The target was an FMN-binding protein from Bacteroidota.

Target sequence: MKSLIILLVCITSLLTNSQSDYEVDYKPRLLLKELDDRSCREDFELRELKLPDTLAGIYRIYGKFFEVICNEKRISTVYIGRVYCCRAGGCVNQFVKESEADFEYFDYFILFGLHNKISSVRIYNYAATHGQEITAKGWLNQFTGFDGTRSLRVGKEIDSVSGATISVNGLVADVQEKTAILRKTELSYRLQE

Starting minibinder sequence: MKKKANRLLNELLDLISEINWIAYITDNEDIKEALEAIGKSKQKELDALDKIVKESDDEDLHKAVADILEEQIAAAKKIIKAVT

Predicted complex (target, then binder):
């Protein structure tokens, strides 16, 4: 009894700790603003879109897909998640050492529009020492219209950013991966119907 | 009052986005570094104020947040004007 109560308290403290910087925020203000710009006010619902088991075991995913329900209508799909960045000078071999949990990362979302083409990509939490400029809307607009049928290459379809190579490469790779996962997930659910 | 606070949060987000964009396109490295620091600082304050608005229904607290946001918006506009 007491051991279970202590465990529940510890879990609750970890989940509700003021150090929420360690957890992905699945309702960031920037998403609320983007939805408001699309006439979807504060009374929206994010309904998690679970990945099929066949896909969930293949990919390393630090985030979640949601259906966006606005005024009782599904208006889009959103992916909200984290991209981990290597420190300057390369990736650290030991990724999971609490005293070295200074891994740089950023949290972002992809709003998918009609036919799962990207409507918006926004970074809402940038926890890295360099490359903050990739959070700029003008640069992120380069992802608009991407549908996963072509590659996105840094220096070709997506501009490089001096001093932000690791973050740019990480974002470009993750956007492509999550777009592909969404397409596969929707196809998988249709075939089950 | 919550509705006003949310509107001001969204307005400040637009200004922070503009500051970050100006930092991206600016060639002067000292100005770029300063704008990056300003953008980070304003984002942290915005996140804290947003958390207050999301976690409380206290109308007096929402009014205080709105007052702070108006000051932050005015400061952000002055910075943008000074560097453009």

All structures and binding effects described here came from computation, not measurement.

## Mutant 1: position 50

Changing binder Asp50 to Asn was predicted to destabilize the complex greatly relative to the starting design, which was retained. Asp50, in helix 2, had lain against target Arg29 and formed a salt bridge with it. The mutant could not be placed reliably on the target. Because Asn is similar in size but neutral, the negative charge was probably what mattered.

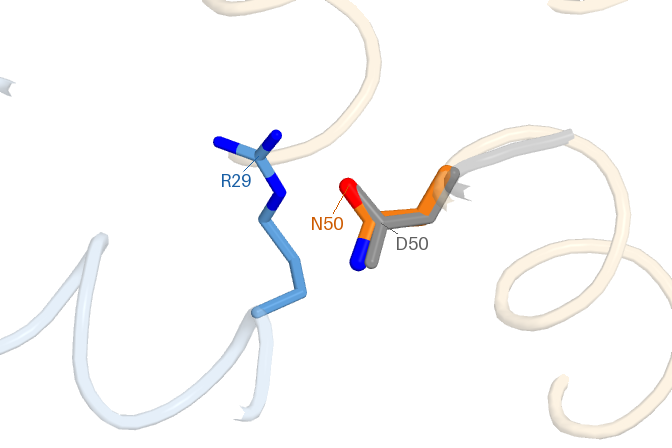
Asp50 to Asn beside target Arg29, overlaid on the earlier pose, with the old side chain gray, the new one orange and target residues blue. Dashes in these pictures mark polar contacts in a single prediction; the text goes by what most predictions agree on, which may be fewer bonds.

## Mutant 2: position 46

With Leu46 changed to Glu, the binder's modelled hold became much tighter, and this became the best design so far. Leu46, in helix 2, had only grazed target Arg29, whereas Glu formed a salt bridge with it. An arginine can engage several oxygen atoms at once, which probably explained the benefit of another acid near Asp50.

Hydrogen bonds also appeared from the binder's Asn6 backbone to target Arg29, from Ser17 to the target's Lys137 backbone, and from Tyr24 to target Asp159. Binder Leu13 lost its packing against target Lys33.

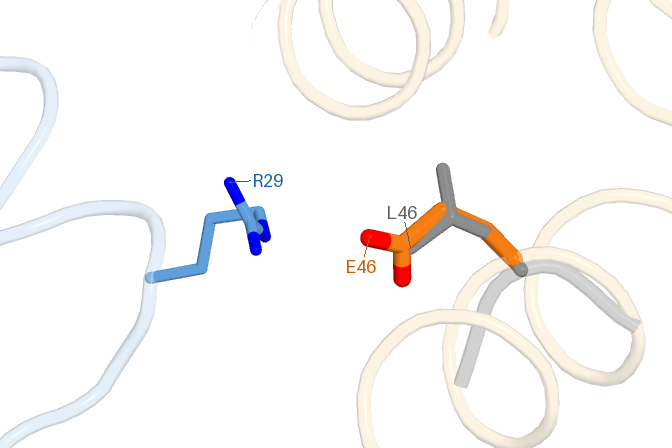
Leu46 to Glu beside target Arg29, with the old binder overlaid on the new pose.

## Mutant 3: positions 48 and 54

The mutant combining Ala48 to Pro and Lys54 to Glu was predicted to bind worse than the best design so far and was discarded. Position 48 made no lasting contact in either form, and Glu54 lost the lysine's glancing contacts with target Asp25, Lys27 and Arg29. The binder shifted, breaking the Glu46 salt bridge and Asn6 backbone bond to target Arg29. Proline may have distorted helix 2, although the charge reversal could also have contributed.

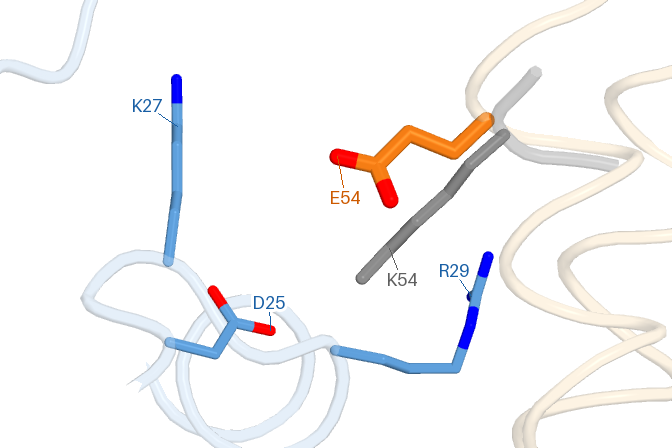
Lys54 to Glu near target Asp25, Lys27 and Arg29.

## Mutant 4: positions 36 and 46

Glu36 to Lys with Glu46 to Arg made predicted binding much weaker, so neither was kept. No dependable pose emerged. Lys36 might have relieved the repulsion between Glu36 and target Glu133, but Arg46 replaced a salt-bridge partner of target Arg29 with a like charge. That reversal was the likelier cause, though it was not tested alone.

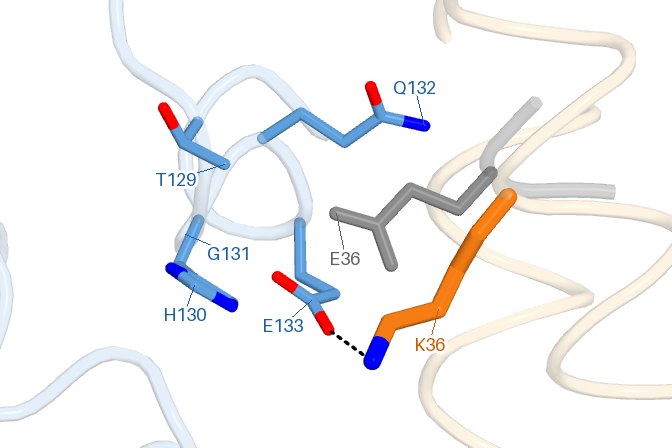
Glu36 to Lys near target Thr129, His130, Gly131, Gln132 and Glu133.

## Mutant 5: positions 21 and 43

Trp21 to Tyr with Gln43 to Ser severely destabilized the modelled complex, and the pair was dropped. Trp21, in helix 1, had rested on target Ala136, Gly138 and Trp139, while Gln43 had only brushed target Gln132. The mutant's placement was uncertain. Small target residues leave room for a broad ring, and Tyr may have covered that surface less well.

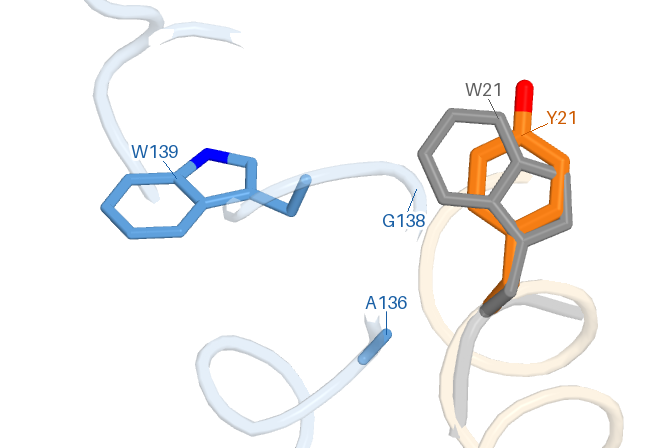
Trp21 to Tyr, overlaid on the earlier pose, near target Ala136, Gly138 and Trp139.

## Mutant 6: positions 9 and 20

After Leu9 to Asp and Asn20 to Trp, the expected hold was far looser, with no reliable pose, and both were set aside. In helix 1, Leu9 had packed against target Arg29, while Asn20 had fitted against target Gln132 and Ala136 and hydrogen-bonded to Thr135. Asp offered less nonpolar surface, and Trp may have been too bulky for a snug polar site. Either could have been responsible.

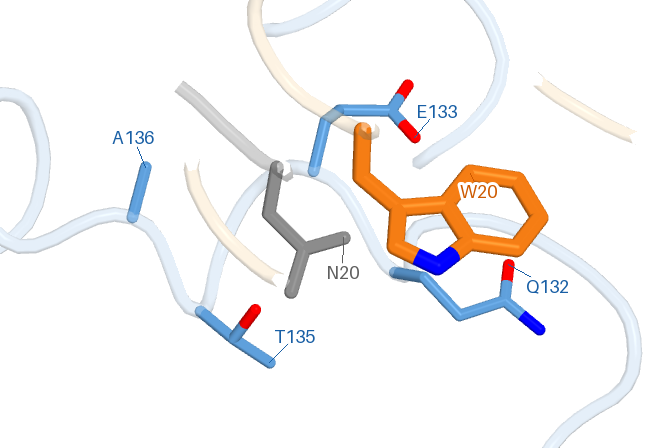
Asn20 to Trp near target Gln132, Glu133, Thr135 and Ala136.

## Mutant 7: positions 24 and 61

The mutant carrying Tyr24 to Phe and Leu61 to Val was computed to bind far worse and was not kept. Its position on the target was unresolved. Tyr24 had packed against target Glu133, Trp139 and Val161 and hydrogen-bonded to Asp159. Phe lacks the hydroxyl for that bond, a plausible reason for the loss. Leu61 had scarcely reached target Val9, but shortening it might have disturbed helix 3.

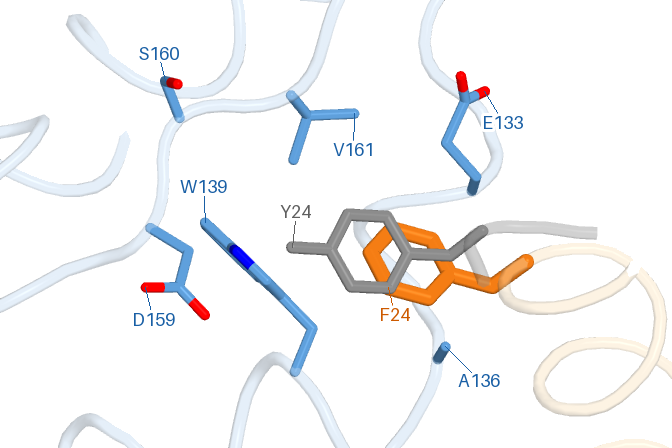
Tyr24 to Phe near target Glu133, Trp139, Asp159 and Val161.

## Mutant 8: positions 21 and 51

Trp21 to Ile with Lys51 to His made predicted binding far weaker, leaving the best design so far in place. Again no pose could be trusted. Lys51 had made only marginal contact with target Thr16, so suspicion fell on position 21, where branched Ile could not reproduce the flat ring lying over target Ala136, Gly138 and Trp139.

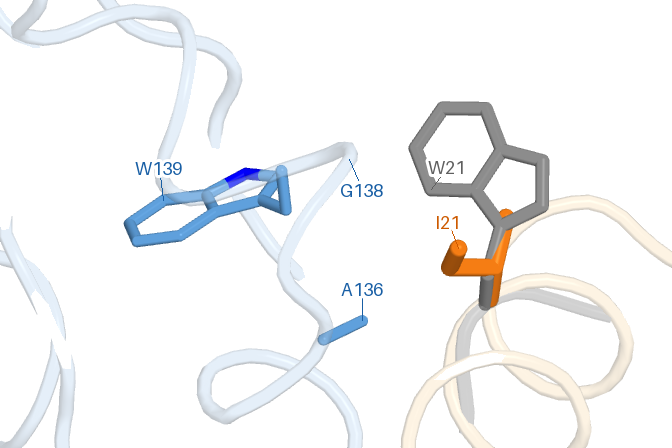
Trp21 to Ile, overlaid on the earlier pose, near target Ala136, Gly138 and Trp139.

## Mutant 9: positions 17 and 79

Ser17 to Asp with Ile79 to Thr was predicted to stabilize the complex, and both were carried forward. Asp17, in helix 1, preserved the serine's hydrogen bond to the target's Lys137 backbone and added a salt bridge with target Arg122. Position 79, in helix 3, had no persistent contact before or after, making Asp17 the likelier contributor. Meanwhile, binder Glu36 gained packing against target Gln132, and Trp21 lost its packing against target Trp139.

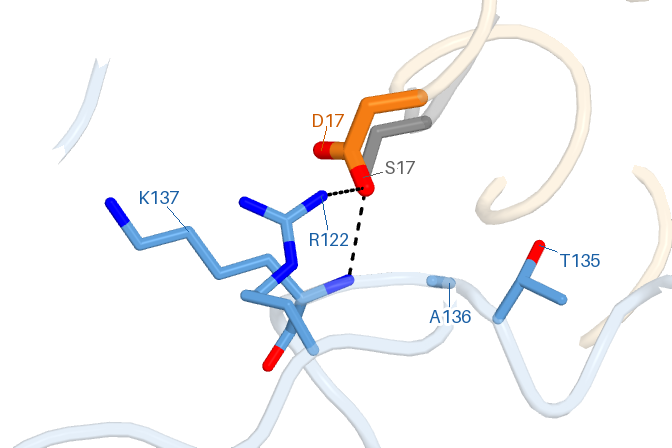
Ser17 to Asp near target Arg122 and Lys137.

## Mutant 10: positions 36 and 39

Glu36 to Ser with Gly39 to Ala tightened the modelled hold, giving a new best design so far. Glu36 had packed against target Gln132 but placed its negative charge near Glu133. Ser replaced that repulsion with a hydrogen bond to Glu133, and binder Asn20 gained packing against both target residues. Position 39 remained without a stable contact, but Ala favors helices more than Gly and may have steadied helix 2. The two contributions were not separated.

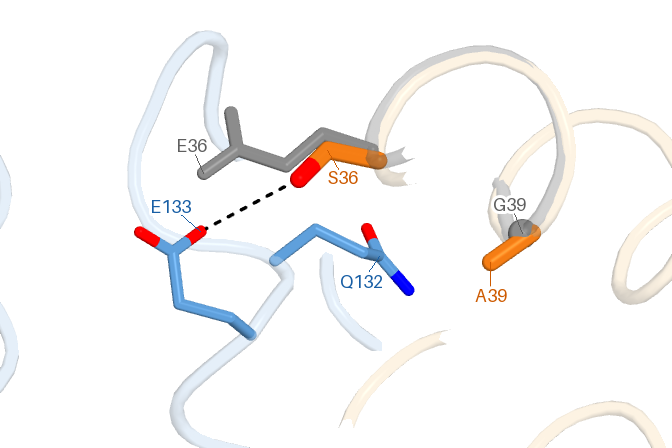
Glu36 to Ser and Gly39 to Ala near target Gln132 and Glu133, with the old binder overlaid on the new pose.

## Mutant 11: positions 21 and 23

The mutant with Trp21 to Tyr and Ala23 to Lys was expected to bind much worse and was discarded. Locally, little explained this: Tyr21 still lay on target Ala136 and Gly138, and Lys23 formed a salt bridge with target Glu133, which Ala had hardly reached. Binder Ser36 also gained a hydrogen bond to target Gln132. However, Asn20 lost its packing on target Glu133, and hydrogen bonds from the Asn6 backbone and Asn10 to target Arg29 disappeared, suggesting a poorer fit along helix 1.

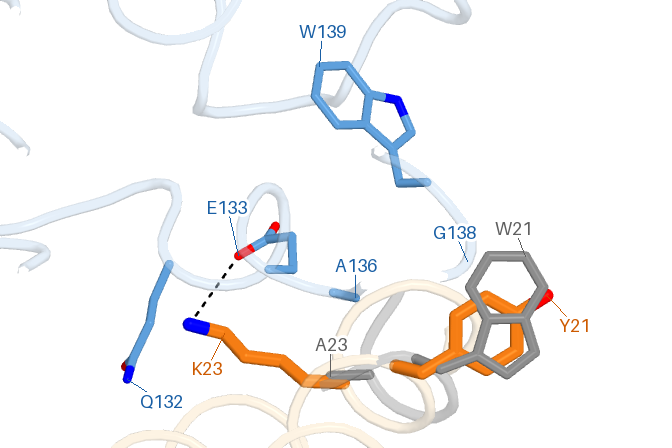
Trp21 to Tyr and Ala23 to Lys near target Glu133, Ala136 and Gly138.

## Mutant 12: positions 17 and 51

Asp17 to Glu with Lys51 to Arg made computed binding much weaker, and neither was retained. Glu17 kept the salt bridge to target Arg122 and the bond to the Lys137 backbone, adding packing against Ala136 and Lys137. Position 51 engaged nothing steadily. Despite some new packing elsewhere, the Asn6 backbone and Asn10 lost their bonds to target Arg29, and Asn20 left target Gln132. The longer acid may have nudged helix 1 out of position.

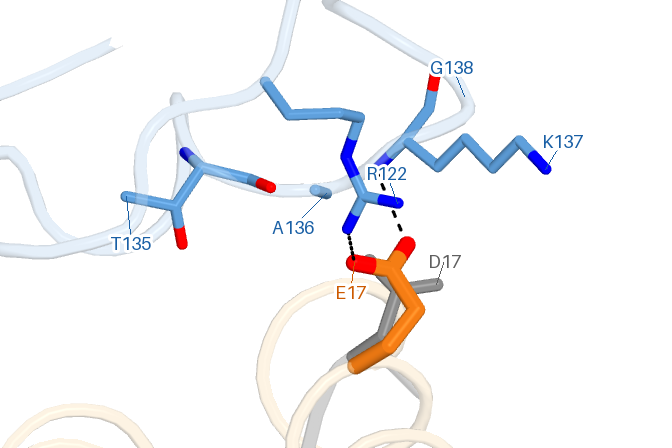
Asp17 to Glu near target Arg122, Ala136 and Lys137.

## Mutant 13: positions 14 and 54

Asp14 to Tyr with Lys54 to Leu greatly destabilized the predicted complex, and the pair was dropped. Asp14 had formed a salt bridge with target Lys33, while Lys54 had skimmed target Asp25, Lys27 and Arg29. Neither replacement made a lasting contact. Losing the charge pair was the most evident explanation, though it was not isolated.

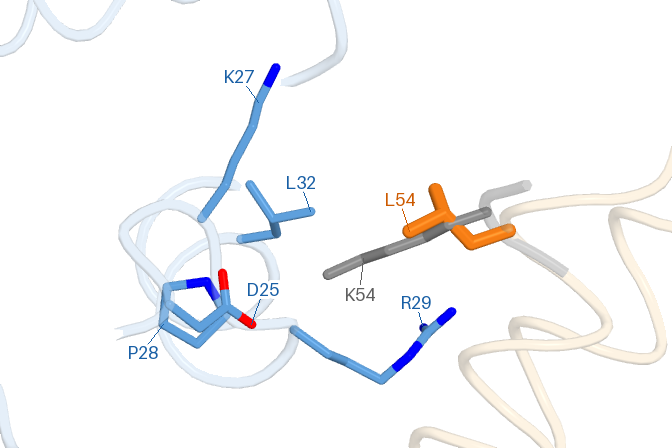
Lys54 to Leu near target Asp25, Lys27 and Arg29.

## Mutant 14: positions 9 and 13

With Leu9 to Ile and Leu13 to Val, the predicted hold was looser, so both leucines stayed. Ile9 still packed against target Arg29, but the shorter Val13 lost that contact and kept only target Leu30. The Asn6 backbone bond to Arg29 also vanished. Reduced reach probably mattered, and both replacements branch near the backbone, which suits helices less well.

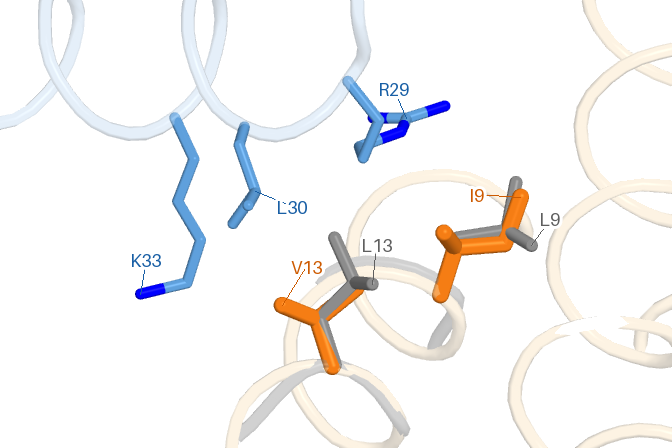
Leu13 to Val and Leu9 to Ile near target Arg29, Leu30 and Lys33.

## Mutant 15: positions 32 and 36

The mutant combining Lys32 to Trp and Ser36 to Arg was modelled as binding far worse and was set aside. Trp32 hydrogen-bonded to target Glu133, which Lys had only grazed. Arg36 gave up the serine's bond to Glu133, instead bonding to the target's Thr129 backbone and, through its own backbone, to Gln132. The bulkier pair may have crowded this region, since binder Lys40 lost its bond to the target's Ala128 backbone and Asn20 left target Gln132. The Asn6 backbone bond to target Arg29 also gave way to packing.

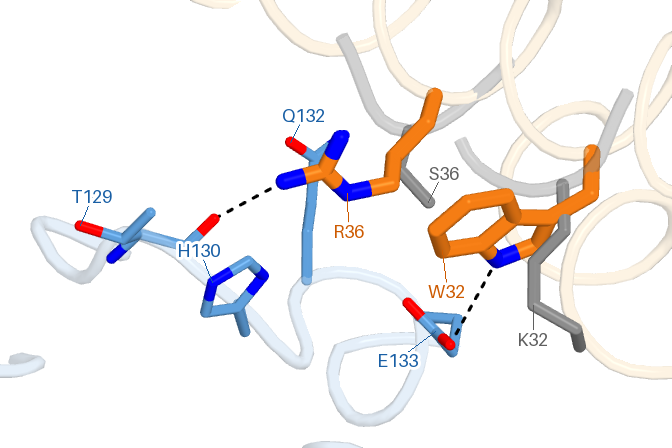
Ser36 to Arg and Lys32 to Trp near target Thr129, Gln132 and Glu133.

## Mutant 16: positions 48 and 61

Ala48 to Leu with Leu61 to Tyr made predicted binding essentially no different, and the pair was not adopted. Neither original residue had a steady contact. Leu48 now packed against target Cys10 and Ser13, while Tyr61 and binder Ile68 met target Ile6. These contacts with the target's hydrophobic N-terminal segment, outside the main site, apparently added little.

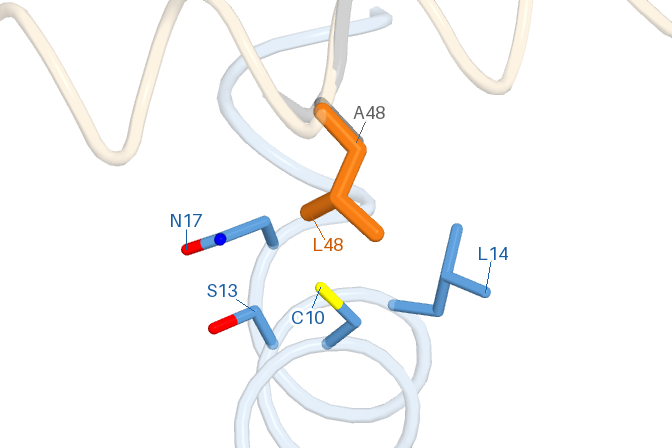
Ala48 to Leu near target Cys10 and Ser13.

## Mutant 17: positions 13 and 67

Leu13 to Ala with Asp67 to Gln was predicted to destabilize the complex, and neither was kept. Ala13 lost the leucine's packing against target Arg29 and Leu30, while position 67 had no sustained contact in either form. As with Val13, the shorter side chain probably left a gap.

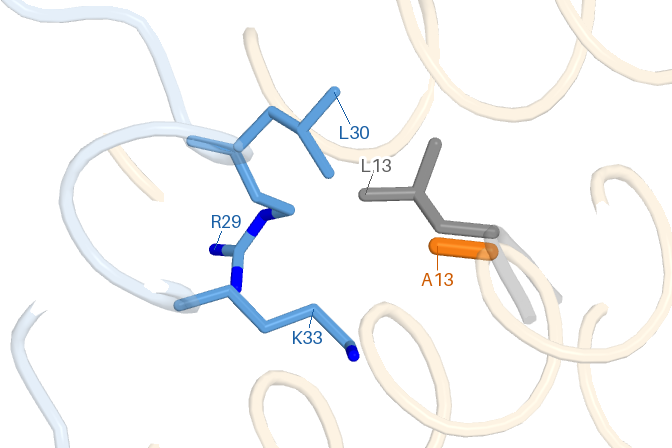
Leu13 to Ala near target Arg29, Leu30 and Lys33.

## The final design

Mutant 10 was the best overall, with a confidently modelled interface and much stronger predicted binding than the starting design. It carried Ser17 to Asp, Glu36 to Ser, Gly39 to Ala, Leu46 to Glu and Ile79 to Thr.

Final sequence: MKKKANRLLNELLDLIDEINWIAYITDNEDIKEALSAIAKSKQKEEDALDKIVKESDDEDLHKAVADILEEQIAAAKKTIKAVT

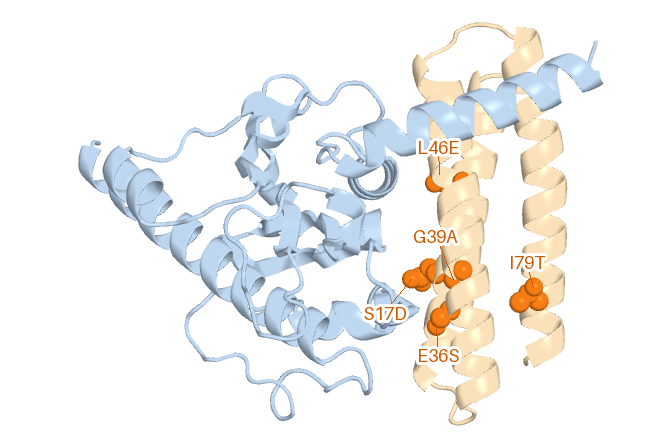
The final complex, with the target pale blue, the binder pale orange and side chains differing from the start shown as orange spheres.

## What the predictions favored

The predictions favored acids facing the target's basic residues: binder Glu46 and Asp50 at Arg29, Asp14 at Lys33, and the short Asp17 at Arg122. Only positions 46 and 50 were changed singly, so the other preferences were less certain.

Around target Arg29 and Leu30, the models favored leucines at binder positions 9 and 13, supported by hydrogen bonds from Asn6 and Asn10. Further along helix 1, they favored the broad ring of Trp21 over target Ala136 and Gly138, and Tyr24 with its hydroxyl at target Asp159. Near target Gln132, Glu133 and Thr135, compact, neutral polar residues such as binder Asn20 and Ser36 fared best.

The changes to avoid, according to these models, were removing or reversing the acidic charges, shortening Leu13, replacing Trp21 or Tyr24, adding bulk at positions 17, 20 or 36, and placing proline in helix 2. Extra contacts brought no predicted gain when they lay outside the main site or came at the expense of the hydrogen bonds to target Arg29.